Reading a Nanobody Interface on a Bacterial AAA ATPase, Substitution by Substitution

The surface covered here is a ridge with a greasy middle and charged edges. A β-strand rich in valine and isoleucine runs through its center, flanked by two helices and a few loops, with lysine, arginine and aspartate near the rim. It belongs to an AAA-family ATPase from bacteria, or one domain of it; such proteins use ATP to drive mechanical work. The binder is a nanobody, a single antibody domain that reaches its target with three loops, CDR1, CDR2 and CDR3.

Target sequence: MLRTLVETELAARDASNVVNRLKAAAFPVPKTLESFDVATSSIQPKVFDYLSSLEWIRAQRNLAIIGPAGTGKSHTLIGLGTAAIHAGLKVRYFAAADLVETLYRGMADNTVGKIIESLLRVDLIILDELGFAPLDDTGTQLLFRLVAGAYERRSLAIGSHWPFEQWGRFLPEQTTAVSILDRLLHHATVVITDGQSYRMKDAQHRKENATTT

Starting nanobody: QVQLVESGGGLVQAGGSLRLSCAASGRTSRILLMGWFRQAPGKEREFVAAIFLILGSTYYADSVKGRFTISRDNAKNTVYLQMNSLKPEDTAVYYCAASGYHMDGRSPDEYDYWGQGTQVTVSS

Predicted complex (target, then binder):
């Protein structure tokens, strides 16, 4: 059983690159697409299959997953990011408030442009929990700079519990909020998650059982 | 859980106009995309027009661009297809479709809910 040392060393380097990219992504918890139960989620299997193909990332398209807490948004986002890394892509994950805080601190040092350009060297930027904390006018402008900078250049994936019509509650400057939505959604897959789709599947299963008696 | 009802089809002379309506009922609050497809006898169902309800963006097949206009009335959960300068090749059953997600709007596979269809016949 003699395999070449070169083949073994190349496999070890590929595995180390994946580990390094997973560290650089800064995911808060490990999640994979394989551990996500699509059958019990409100995400349709054909949408899940499309997103899992990662072709939308290679095409610099965006993703927006909108719905109540506990509907699988963060699991889906982290799982897609993990799959992208295994496919050789570079990913960064943020809770959106933490990223805006980082950009806000960059204003004091005049480094906002450098921070954004550094983020735009990856293939996918994940902004989770967008709208968990409200932004002021400055934070809204900083978010716009990222969204506009990524437009048709890199993929953004966002998760939010706010329906789009309620985004004015955390993006108080209306003109910039509209501009964010236009840039974010123009080339986007948009998915609505909700627990009601899950409850409807349960009600259908009970109806089927009742009709057999 | 979403029902779509088309209306406005009929017989019209070439060069004429028709306006199709599609009324959505049921759980409509999560619909993001509505569109129109058509199927002529012996042909595959083809894309006509769609509207992404969040941005109001509209999409058209090349064969109808400039002649057809999709629009919406959010208060009534209704979309319209205004068809002008009709040609005999526009003769088909027109289907309304809706989806709870948005990708590009042009593929029938993207849509989960379909109407029964309304016949449009354009005579020469």
């Amino acid at each position: 059983m003699l395999r070449t040392l070169v083949e073994t060393e190349l496999a070890a380097r590929d595995a180390s690159n994946v580990v390094n990219r997973l560290k650089a992504a800064a995911f808060p918890v490990p999640k994979t697409l394989e551990s996500f139960d699509v059958a019990t989620s409100s995400i349709q299997p054909k949408v899940f299959d499309y997103l899992s193909s990662l072709e939308w990332i290679r095409a610099q398209r965006n993703l927006a997953i909108i719905g109540p807490a506990g509907t699988g948004k963060s699991h889906t986002l982290i799982g897609l990011g993990t799959a992208a890394i295994h496919a050789g892509l570079k990913v960064r994950y943020f809770a959106a408030a933490d990223l805006v805080e980082t950009l806000y601190r960059g204003m004091a040092d005049n480094t906002v442009g450098k921070i954004i350009e550094s983020l735009l060297r990856v293939d996918l930027i994940i902004l989770d929990e967008l709208g968990f904390a409200p932004l002021d006018d400055t934070g809204t402008q900083l978010l716009f700079r990222l969204v506009a900078g990524a437009y048709e250049r890199r993929s953004l994936a966002i998760g939010s519990h706010w329906p789009f019509e309620q985004w004015g509650r955390f993006l108080p400057e209306q003109t910039t909020a509209v501009s964010i939505l236009d840039r974010l959604l123009h080339h986007a897959t948009v998915v609505i998650t909700d627990g009601q789709s899950y409850r409807m599947k349960d009600a259908q299963h009970r109806k089927e059982n009742a009709t057999t008696t | 859980q979403v029902q779509l009802v088309e209306s406005g089809g009929g017989l019209v002379q070439a060069g004429g106009s028709l306006r199709l309506s599609c009324a959505a009922s049921g759980r409509t609050s999560r619909i993001l995309l509505m569109g129109w497809f058509r199927q002529a006898p012996g042909k595959e169902r083809e894309f006509v027009a769609a509207i992404f309800l969040i941005l109001g963006s509209t999409y058209y097949a090349d064969s109808v661009k400039g002649r057809f206009t999709i629009s919406r009335d959010n208060a009534k959960n209704t979309v319209y297809l205004q068809m002008n300068s009709l040609k005999p090749e526009d003769t088909a059953v027109y289907y309304c479709a809706a989806s709870g997600y948005h990708m590009d709007g042009r593929s029938p596979d993207e849509y989960d809910y379909w109407g029964q269809g309304t016949q449009v016949t354009v005579s020469s």

Residues are numbered sequentially along each chain, not by an antibody scheme. The central strand is target Ala188 to Ile192. One helix contributes Lys46, Val47 and Tyr50, the other Leu185, and nearby loops add Gln44, Arg61, Phe164 and Asp194. In the starting model, CDR1 and CDR2 lay on the hydrophobic residues, while CDR3 combined contacts to the strand with polar ones around Gln44 and Lys46.

All structures and effects described here were computed by a structure prediction model, whose interface score decided each comparison; none has been tested by experiment.

1. Round one combined Arg30Met and Leu32Ile in CDR1 with His102Phe and Asp112Asn in CDR3. The result was a predicted gain, and all four were carried forward. Arg30 had paired with target Asp194, and Asp112 with Lys46; both salt bridges went, though Met30 still touched Asp194 and Asn112 kept a hydrogen bond to Gln44. Ile32 held its place against Val190 and Ile192. Phe102 gave up the His side chain's bond to the Ala188 backbone but kept its own backbone pairing with Val190. Less polar side chains may suit the greasy strand better, but the four effects cannot be separated.

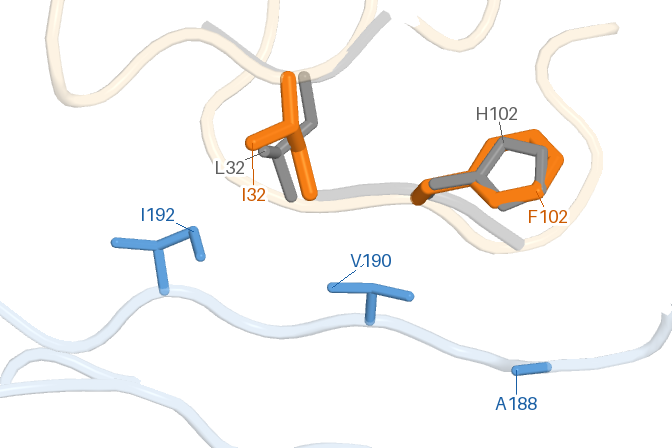
His102Phe and Leu32Ile beside target Ala188, Val190 and Ile192, with old side chains gray, new ones orange and the target blue. Dashes in these pictures mark polar contacts in a single prediction; some don't hold up in repeat predictions, and the text doesn't count them.

2. Round two made four CDR3 substitutions: Gly100Met, Tyr101Gln, Glu110Gln and Tyr111Glu. They are predicted to be highly damaging together, and the current lead stayed. Gly100 had paired backbone to backbone with Ile192, and Tyr101 had lain against Gln44, Val47 and Val191 while bonding to Gln44 and Lys46. Afterward the model could not place any of the four reliably. Glutamine lacks tyrosine's aromatic ring, which may have contributed, but no single change can be blamed.

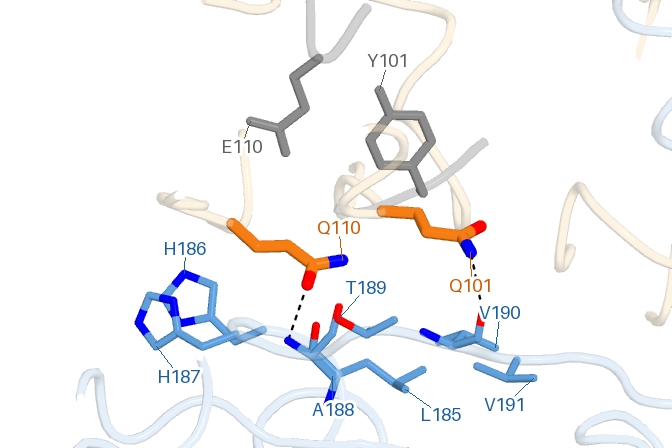
Tyr101Gln and Glu110Gln, with target residues Leu185 to Val191.

3. In round three, Phe52Trp and Leu55Tyr in CDR2 were joined by Tyr101Val and Met103Leu in CDR3. This brought a large predicted loss, so none was kept. Phe52 and Leu55 had both rested on target Leu185, and Met103 on Tyr50. With the substitutions, the modelled positions of all four residues became untrustworthy. The larger rings in CDR2 may have been too bulky for the space, although the CDR3 changes could equally be responsible.

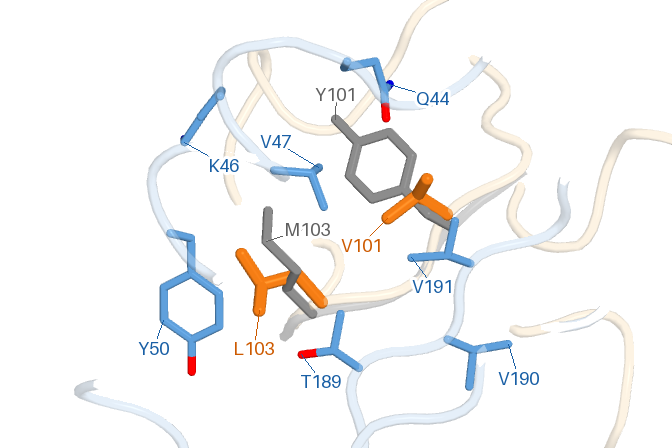
Tyr101Val and Met103Leu, with target Gln44, Lys46, Val47, Tyr50, Thr189, Val190 and Val191.

4. Round four paired two CDR2 substitutions, Phe52Asp and Ile54Thr. The predicted effect was strongly negative, and the current lead was unchanged. Phe52 had covered Leu185 and Val190; Ile54 had sat against Phe164 and Leu185. Neither replacement received a dependable position. A likely reason is that a charged and a polar side chain were put where the target offers mainly hydrophobic surface.

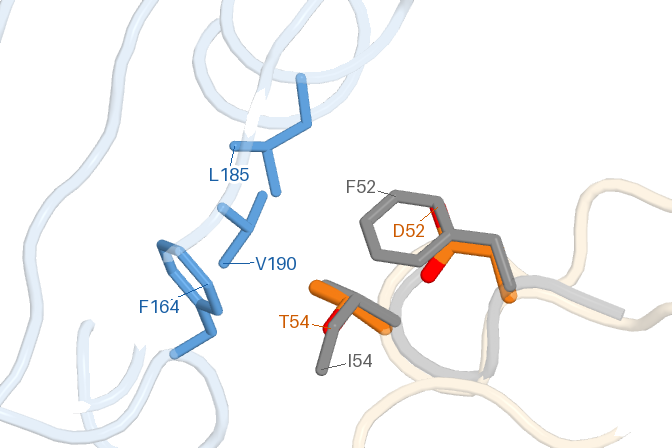
Ile54Thr and Phe52Asp, with target Phe164, Leu185 and Val190.

5. Round five changed one CDR1 residue, Arg27Tyr. It is predicted to be tolerated, with essentially no change, and the current lead kept its arginine. Arg27 had formed a salt bridge with target Asp194, whereas Tyr27 only grazed that residue. Elsewhere, Asp109 came to rest against Lys46. The salt bridge therefore seems to add little, perhaps because it lies at the charged rim.

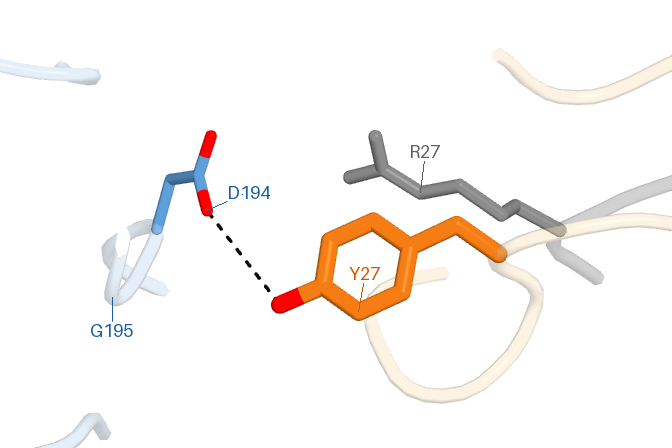
Arg27Tyr, with target Asp194 and Gly195.

6. Round six brought together Arg27Gly, Ile32Leu, Ile54Val and Tyr101Asp. The predicted loss was large, and the set was dropped. Gly27 had no lasting contact with the target, Leu32 still covered Val190 and Ile192, and Val54 kept Phe164 but not Leu185. Asp101 exchanged tyrosine's broad contact for side-chain hydrogen bonds to the backbones of Gln44 and Ile192. One inference is that these bonds did not repay the lost aromatic surface, but the round does not isolate that change.

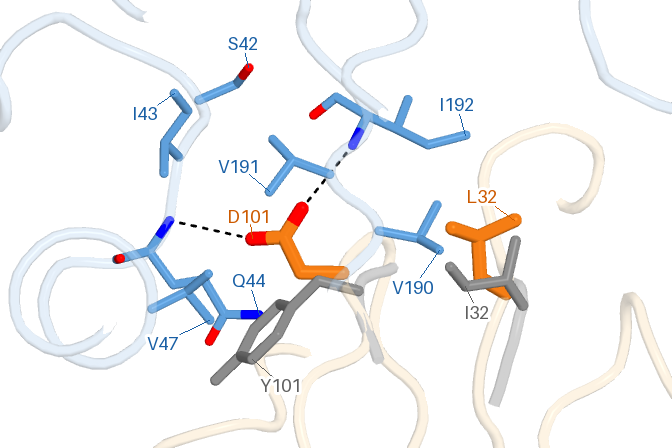
Tyr101Asp and Ile32Leu, with target Ser42, Ile43, Gln44, Val47, Val190, Val191 and Ile192.

7. Round seven made a single CDR3 substitution, Gly100Thr. It is predicted to be advantageous, and Thr100 joined the current lead. Before and after, residue 100 paired backbone to backbone with target Ile192, so the listed contacts do not explain the gain. Threonine's backbone is less flexible than glycine's, which may help the loop hold its shape.

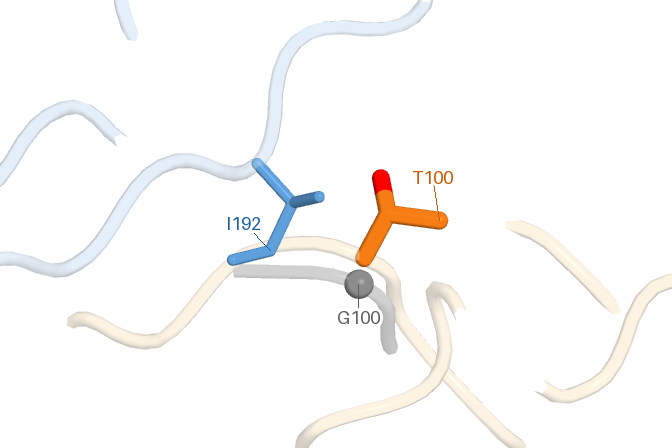
Gly100Thr, with target Ile192.

8. Round eight tried four conservative or modest changes at once: Ile54Val, Thr100Ser, Tyr101Phe and Asp109Thr. The predicted effect was neutral, and the current lead stayed. Val54, Ser100 and Phe101 all reproduced the contacts of the residues they replaced. Thr109 lost the salt bridge to Lys46 but kept the backbone hydrogen bond to it. Phenylalanine retains tyrosine's ring, which may be why losing the hydroxyl cost nothing visible here, though opposing effects could have canceled.

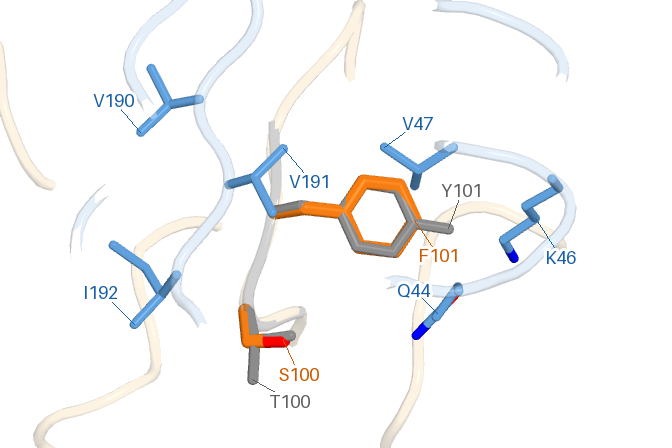
Tyr101Phe and Thr100Ser, with target Gln44, Lys46, Val47, Val190, Val191 and Ile192.

9. Round nine made the single CDR3 substitution Asp109Glu. It made almost no predicted difference, and Asp109 was retained. Asp109 had met Lys46 through a salt bridge, side-chain contact and a backbone hydrogen bond; with Glu109, only the backbone bond remained. Although glutamate has the same charge, its longer side chain did not preserve the pairing. The salt bridge again appears dispensable.

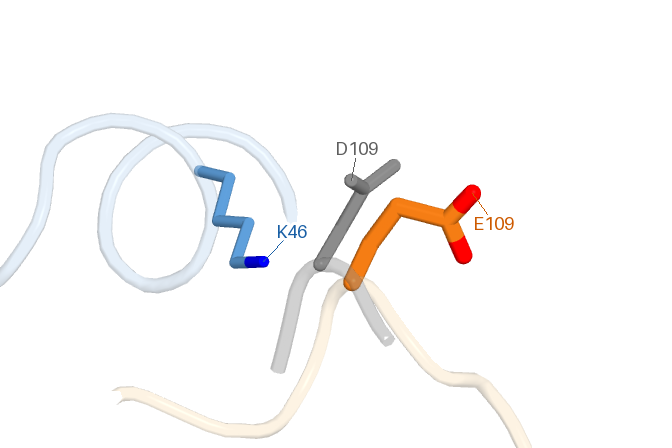
Asp109Glu, with target Lys46.

10. Round ten changed Ser99Asn, also in CDR3. The result was a predicted loss, and Ser99 stayed in the current lead. Neither serine nor asparagine made a stable contact with the target, so the interface offers no direct explanation. The larger side chain may have disturbed the loop itself, but that is only a guess.

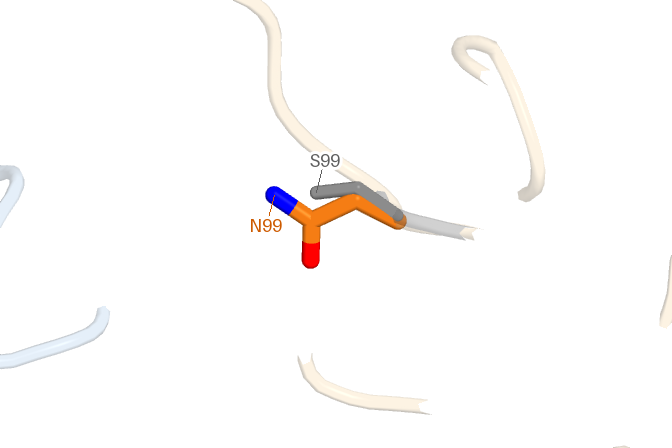
Ser99Asn, with no target residue close enough to be drawn.

11. Round eleven placed a polar residue in CDR1 with Ile32Thr. The predicted effect was negative, and the isoleucine remained. Ile32 had covered both Val190 and Ile192; Thr32 reached only Ile192. Tyr101 also lost its contact with Val191. Threonine is smaller and more polar than isoleucine, a poorer match for a strand lined with hydrophobic side chains.

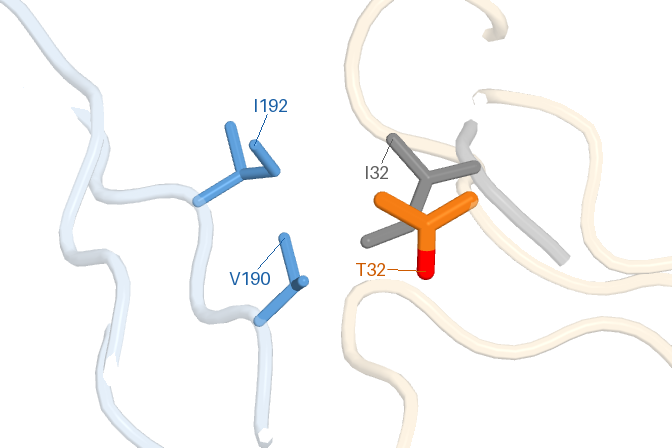
Ile32Thr, with target Val190 and Ile192.

12. Round twelve paired Tyr101Asp with Asp109Trp. Together they gave a predicted loss, and neither was adopted. Asp101 still touched Gln44, Val47 and Val191 and gained a hydrogen bond to Gln44. Trp109 lay over Lys46 and Val47 but lost the former salt bridge and backbone bond. Ser99, Glu110 and Asn112 all picked up contacts with Gln44, yet the result was poorer. A negative charge beside two valines may be unfavorable, though tryptophan could share the blame.

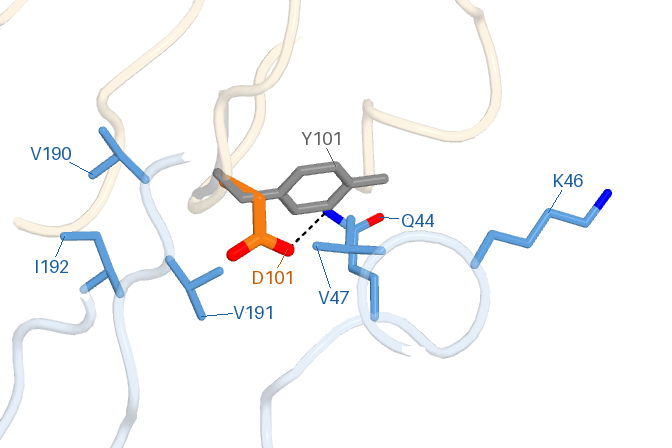
Tyr101Asp, with target Gln44, Lys46, Val47, Val190, Val191 and Ile192.

13. Round thirteen tested one CDR2 substitution, Phe52Tyr. Despite its modest size, it is predicted to be severely damaging, and Phe52 was kept. Phenylalanine had sat firmly on Leu185 and Val190; tyrosine made only glancing contact with them. The added hydroxyl is polar and takes up space, and this hydrophobic site may accommodate neither well.

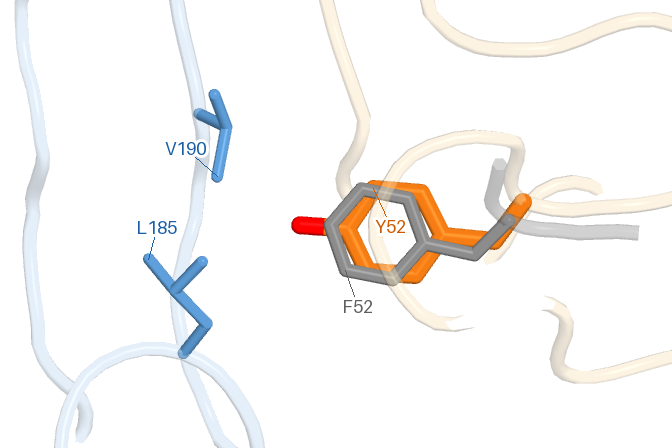
Phe52Tyr, with target Leu185 and Val190.

14. Round fourteen combined Phe102Asp and Glu110Ile in CDR3. The predicted loss was large, and the current lead survived. Asp102 kept the backbone pairing with Val190 and even touched its side chain, while Ile110 shifted its slight contact from Lys46 to Gln44. Tyr101 gained contacts with Ser42, Ile43 and Gln44. More contacts did not mean a better interface; an unpaired negative charge beside Val190 is one plausible cost.

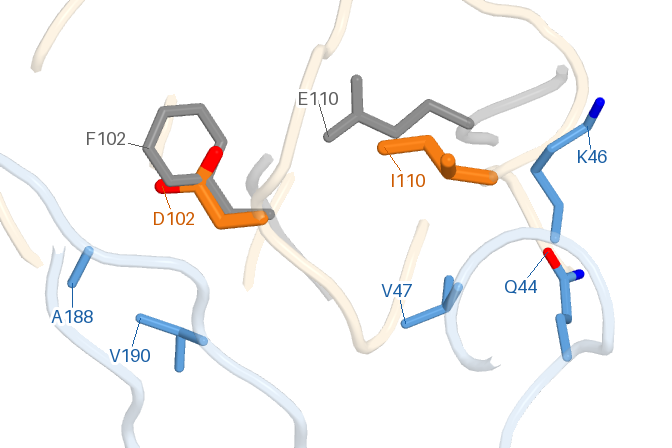
Phe102Asp and Glu110Ile, with target Gln44, Lys46, Val47, Ala188 and Val190.

15. Round fifteen shortened one side chain and removed a ring: Ile54Ala in CDR2 with Tyr101Leu in CDR3. This was a predicted loss, and both were rejected. Ala54 kept Phe164 but no longer reached Leu185, and Leu101 kept only Val47 of tyrosine's three neighbors. Ile32 also moved from Val190 toward Phe164. Both replacements offer less surface to cover the target, a reasonable explanation for the pair but not for either alone.

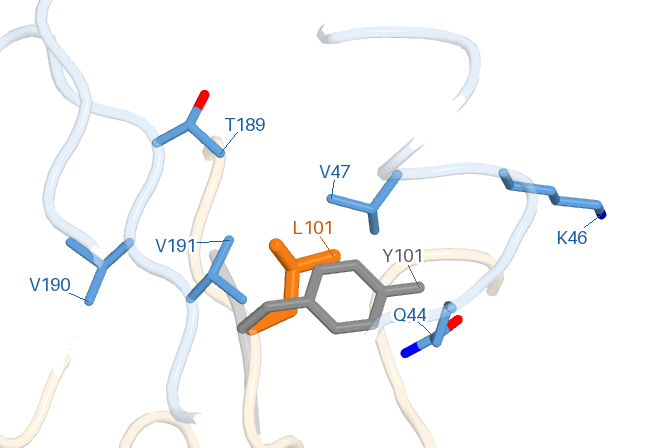
Tyr101Leu, with target Gln44, Lys46, Val47, Thr189, Val190 and Val191.

16. Round sixteen combined Ser99Asn with Tyr101His. The pair is predicted to be advantageous, and both entered the current lead. Asn99 now formed a hydrogen bond to Gln44. His101 stayed against Gln44, Val47 and Val191, and its side chain also bonded to the Gln44 backbone. Thr100 exchanged its backbone pairing with Ile192 for a bond to Gln44, and Phe102 settled on Val190. Histidine can offer both a ring and polar groups, which may suit this mixed site. Since Ser99Asn alone had been unfavorable beside Tyr101, its value seems to depend on its neighbor.

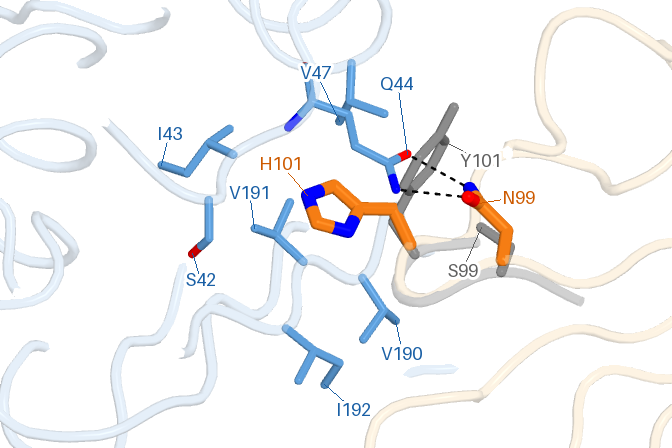
Tyr101His and Ser99Asn, with target Ser42, Ile43, Gln44, Val47, Val190, Val191 and Ile192.

17. Round seventeen made the single substitution Phe102Glu. It brought a large predicted loss, and the phenylalanine stayed. Phe102 had paired with Val190 through its backbone and covered it with its side chain. Glu102 could not be positioned with any certainty. A charged side chain is a poor substitute for an aromatic one against valine.

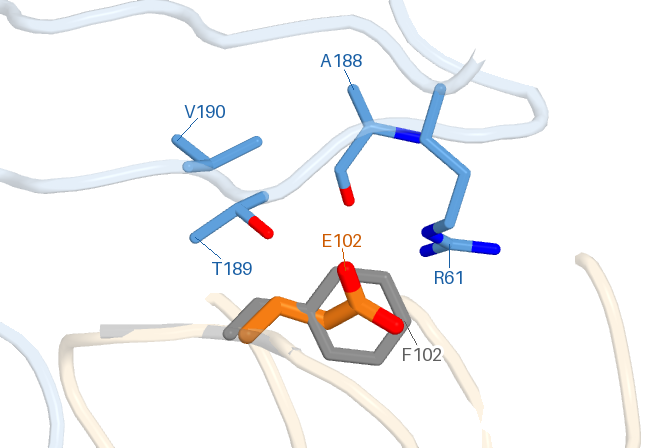
Phe102Glu, with target Arg61, Ala188, Thr189 and Val190.

18. Round eighteen put the shorter acid at the same position, Phe102Asp. Again the predicted effect was strongly negative, and the current lead stood. Asp102 kept the backbone pairing with Val190 but lost the side-chain contact, and Ile54 in CDR2 let go of Leu185. The backbone bond evidently was not enough; the missing hydrophobic cover probably matters.

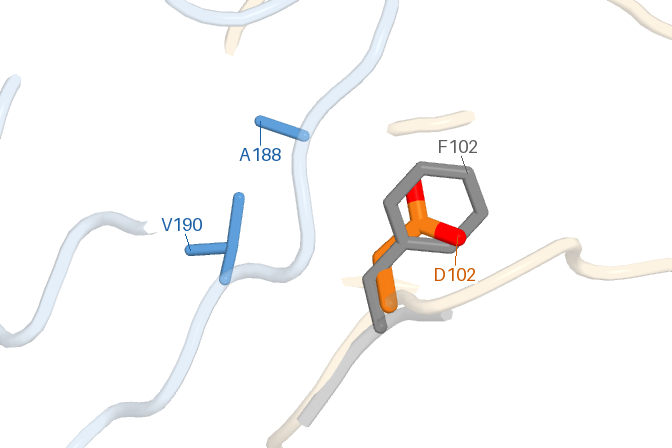
Phe102Asp, with target Ala188 and Val190.

The best design overall is the lead set in round sixteen. It carries Arg30Met, Leu32Ile, Ser99Asn, Gly100Thr, Tyr101His, Phe102 in place of His102, and Asp112Asn, and its predicted improvement over the start is large.

Final nanobody: QVQLVESGGGLVQAGGSLRLSCAASGRTSMIILMGWFRQAPGKEREFVAAIFLILGSTYYADSVKGRFTISRDNAKNTVYLQMNSLKPEDTAVYYCAANTHFMDGRSPDEYNYWGQGTQVTVSS

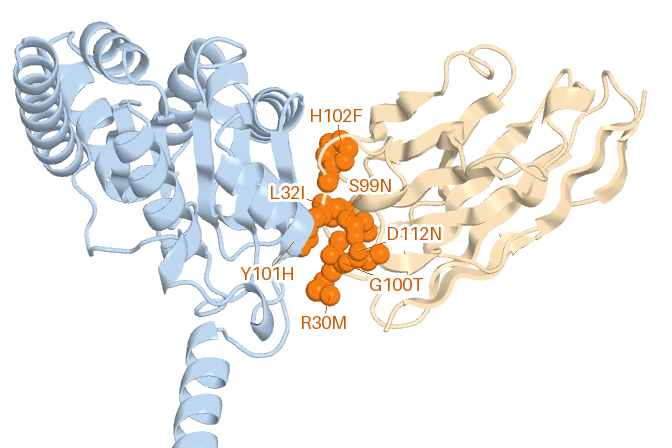
The whole final complex, target pale blue and binder pale orange, with the side chains that differ from the start as orange spheres.

What the predictions favor for this target is a hydrophobic core with selective polar contacts around it. Position 52 has the clearest demand: phenylalanine against Leu185 and Val190. Even tyrosine was severely damaging there, and the sets containing tryptophan or aspartate also failed. Position 102 likewise favors phenylalanine over either acid, as both acids failed alone. Position 32 wants a branched hydrophobic side chain such as isoleucine, since threonine was worse. Position 54 appears to want similar bulk: valine was tolerated in one combination, while alanine and threonine appeared only in losing ones.

Position 101 sits between Gln44 and two valines, and a ring seems useful there. Tyrosine, phenylalanine and histidine all appeared in competitive designs, while aspartate, leucine, valine and glutamine appeared only in losing combinations. Histidine's benefit was seen only alongside Asn99, so the two are best treated as a unit. At position 100, threonine is favored over glycine, and serine was tolerated within a set.

The charged rim deserves less effort. Losing the salt bridge from Arg27 to Asp194, or from Asp109 to Lys46, made little predicted difference. What to avoid is acidic or polar side chains over the hydrophobic strand and the neighboring Leu185, and the assumption that more contacts always mean a better interface.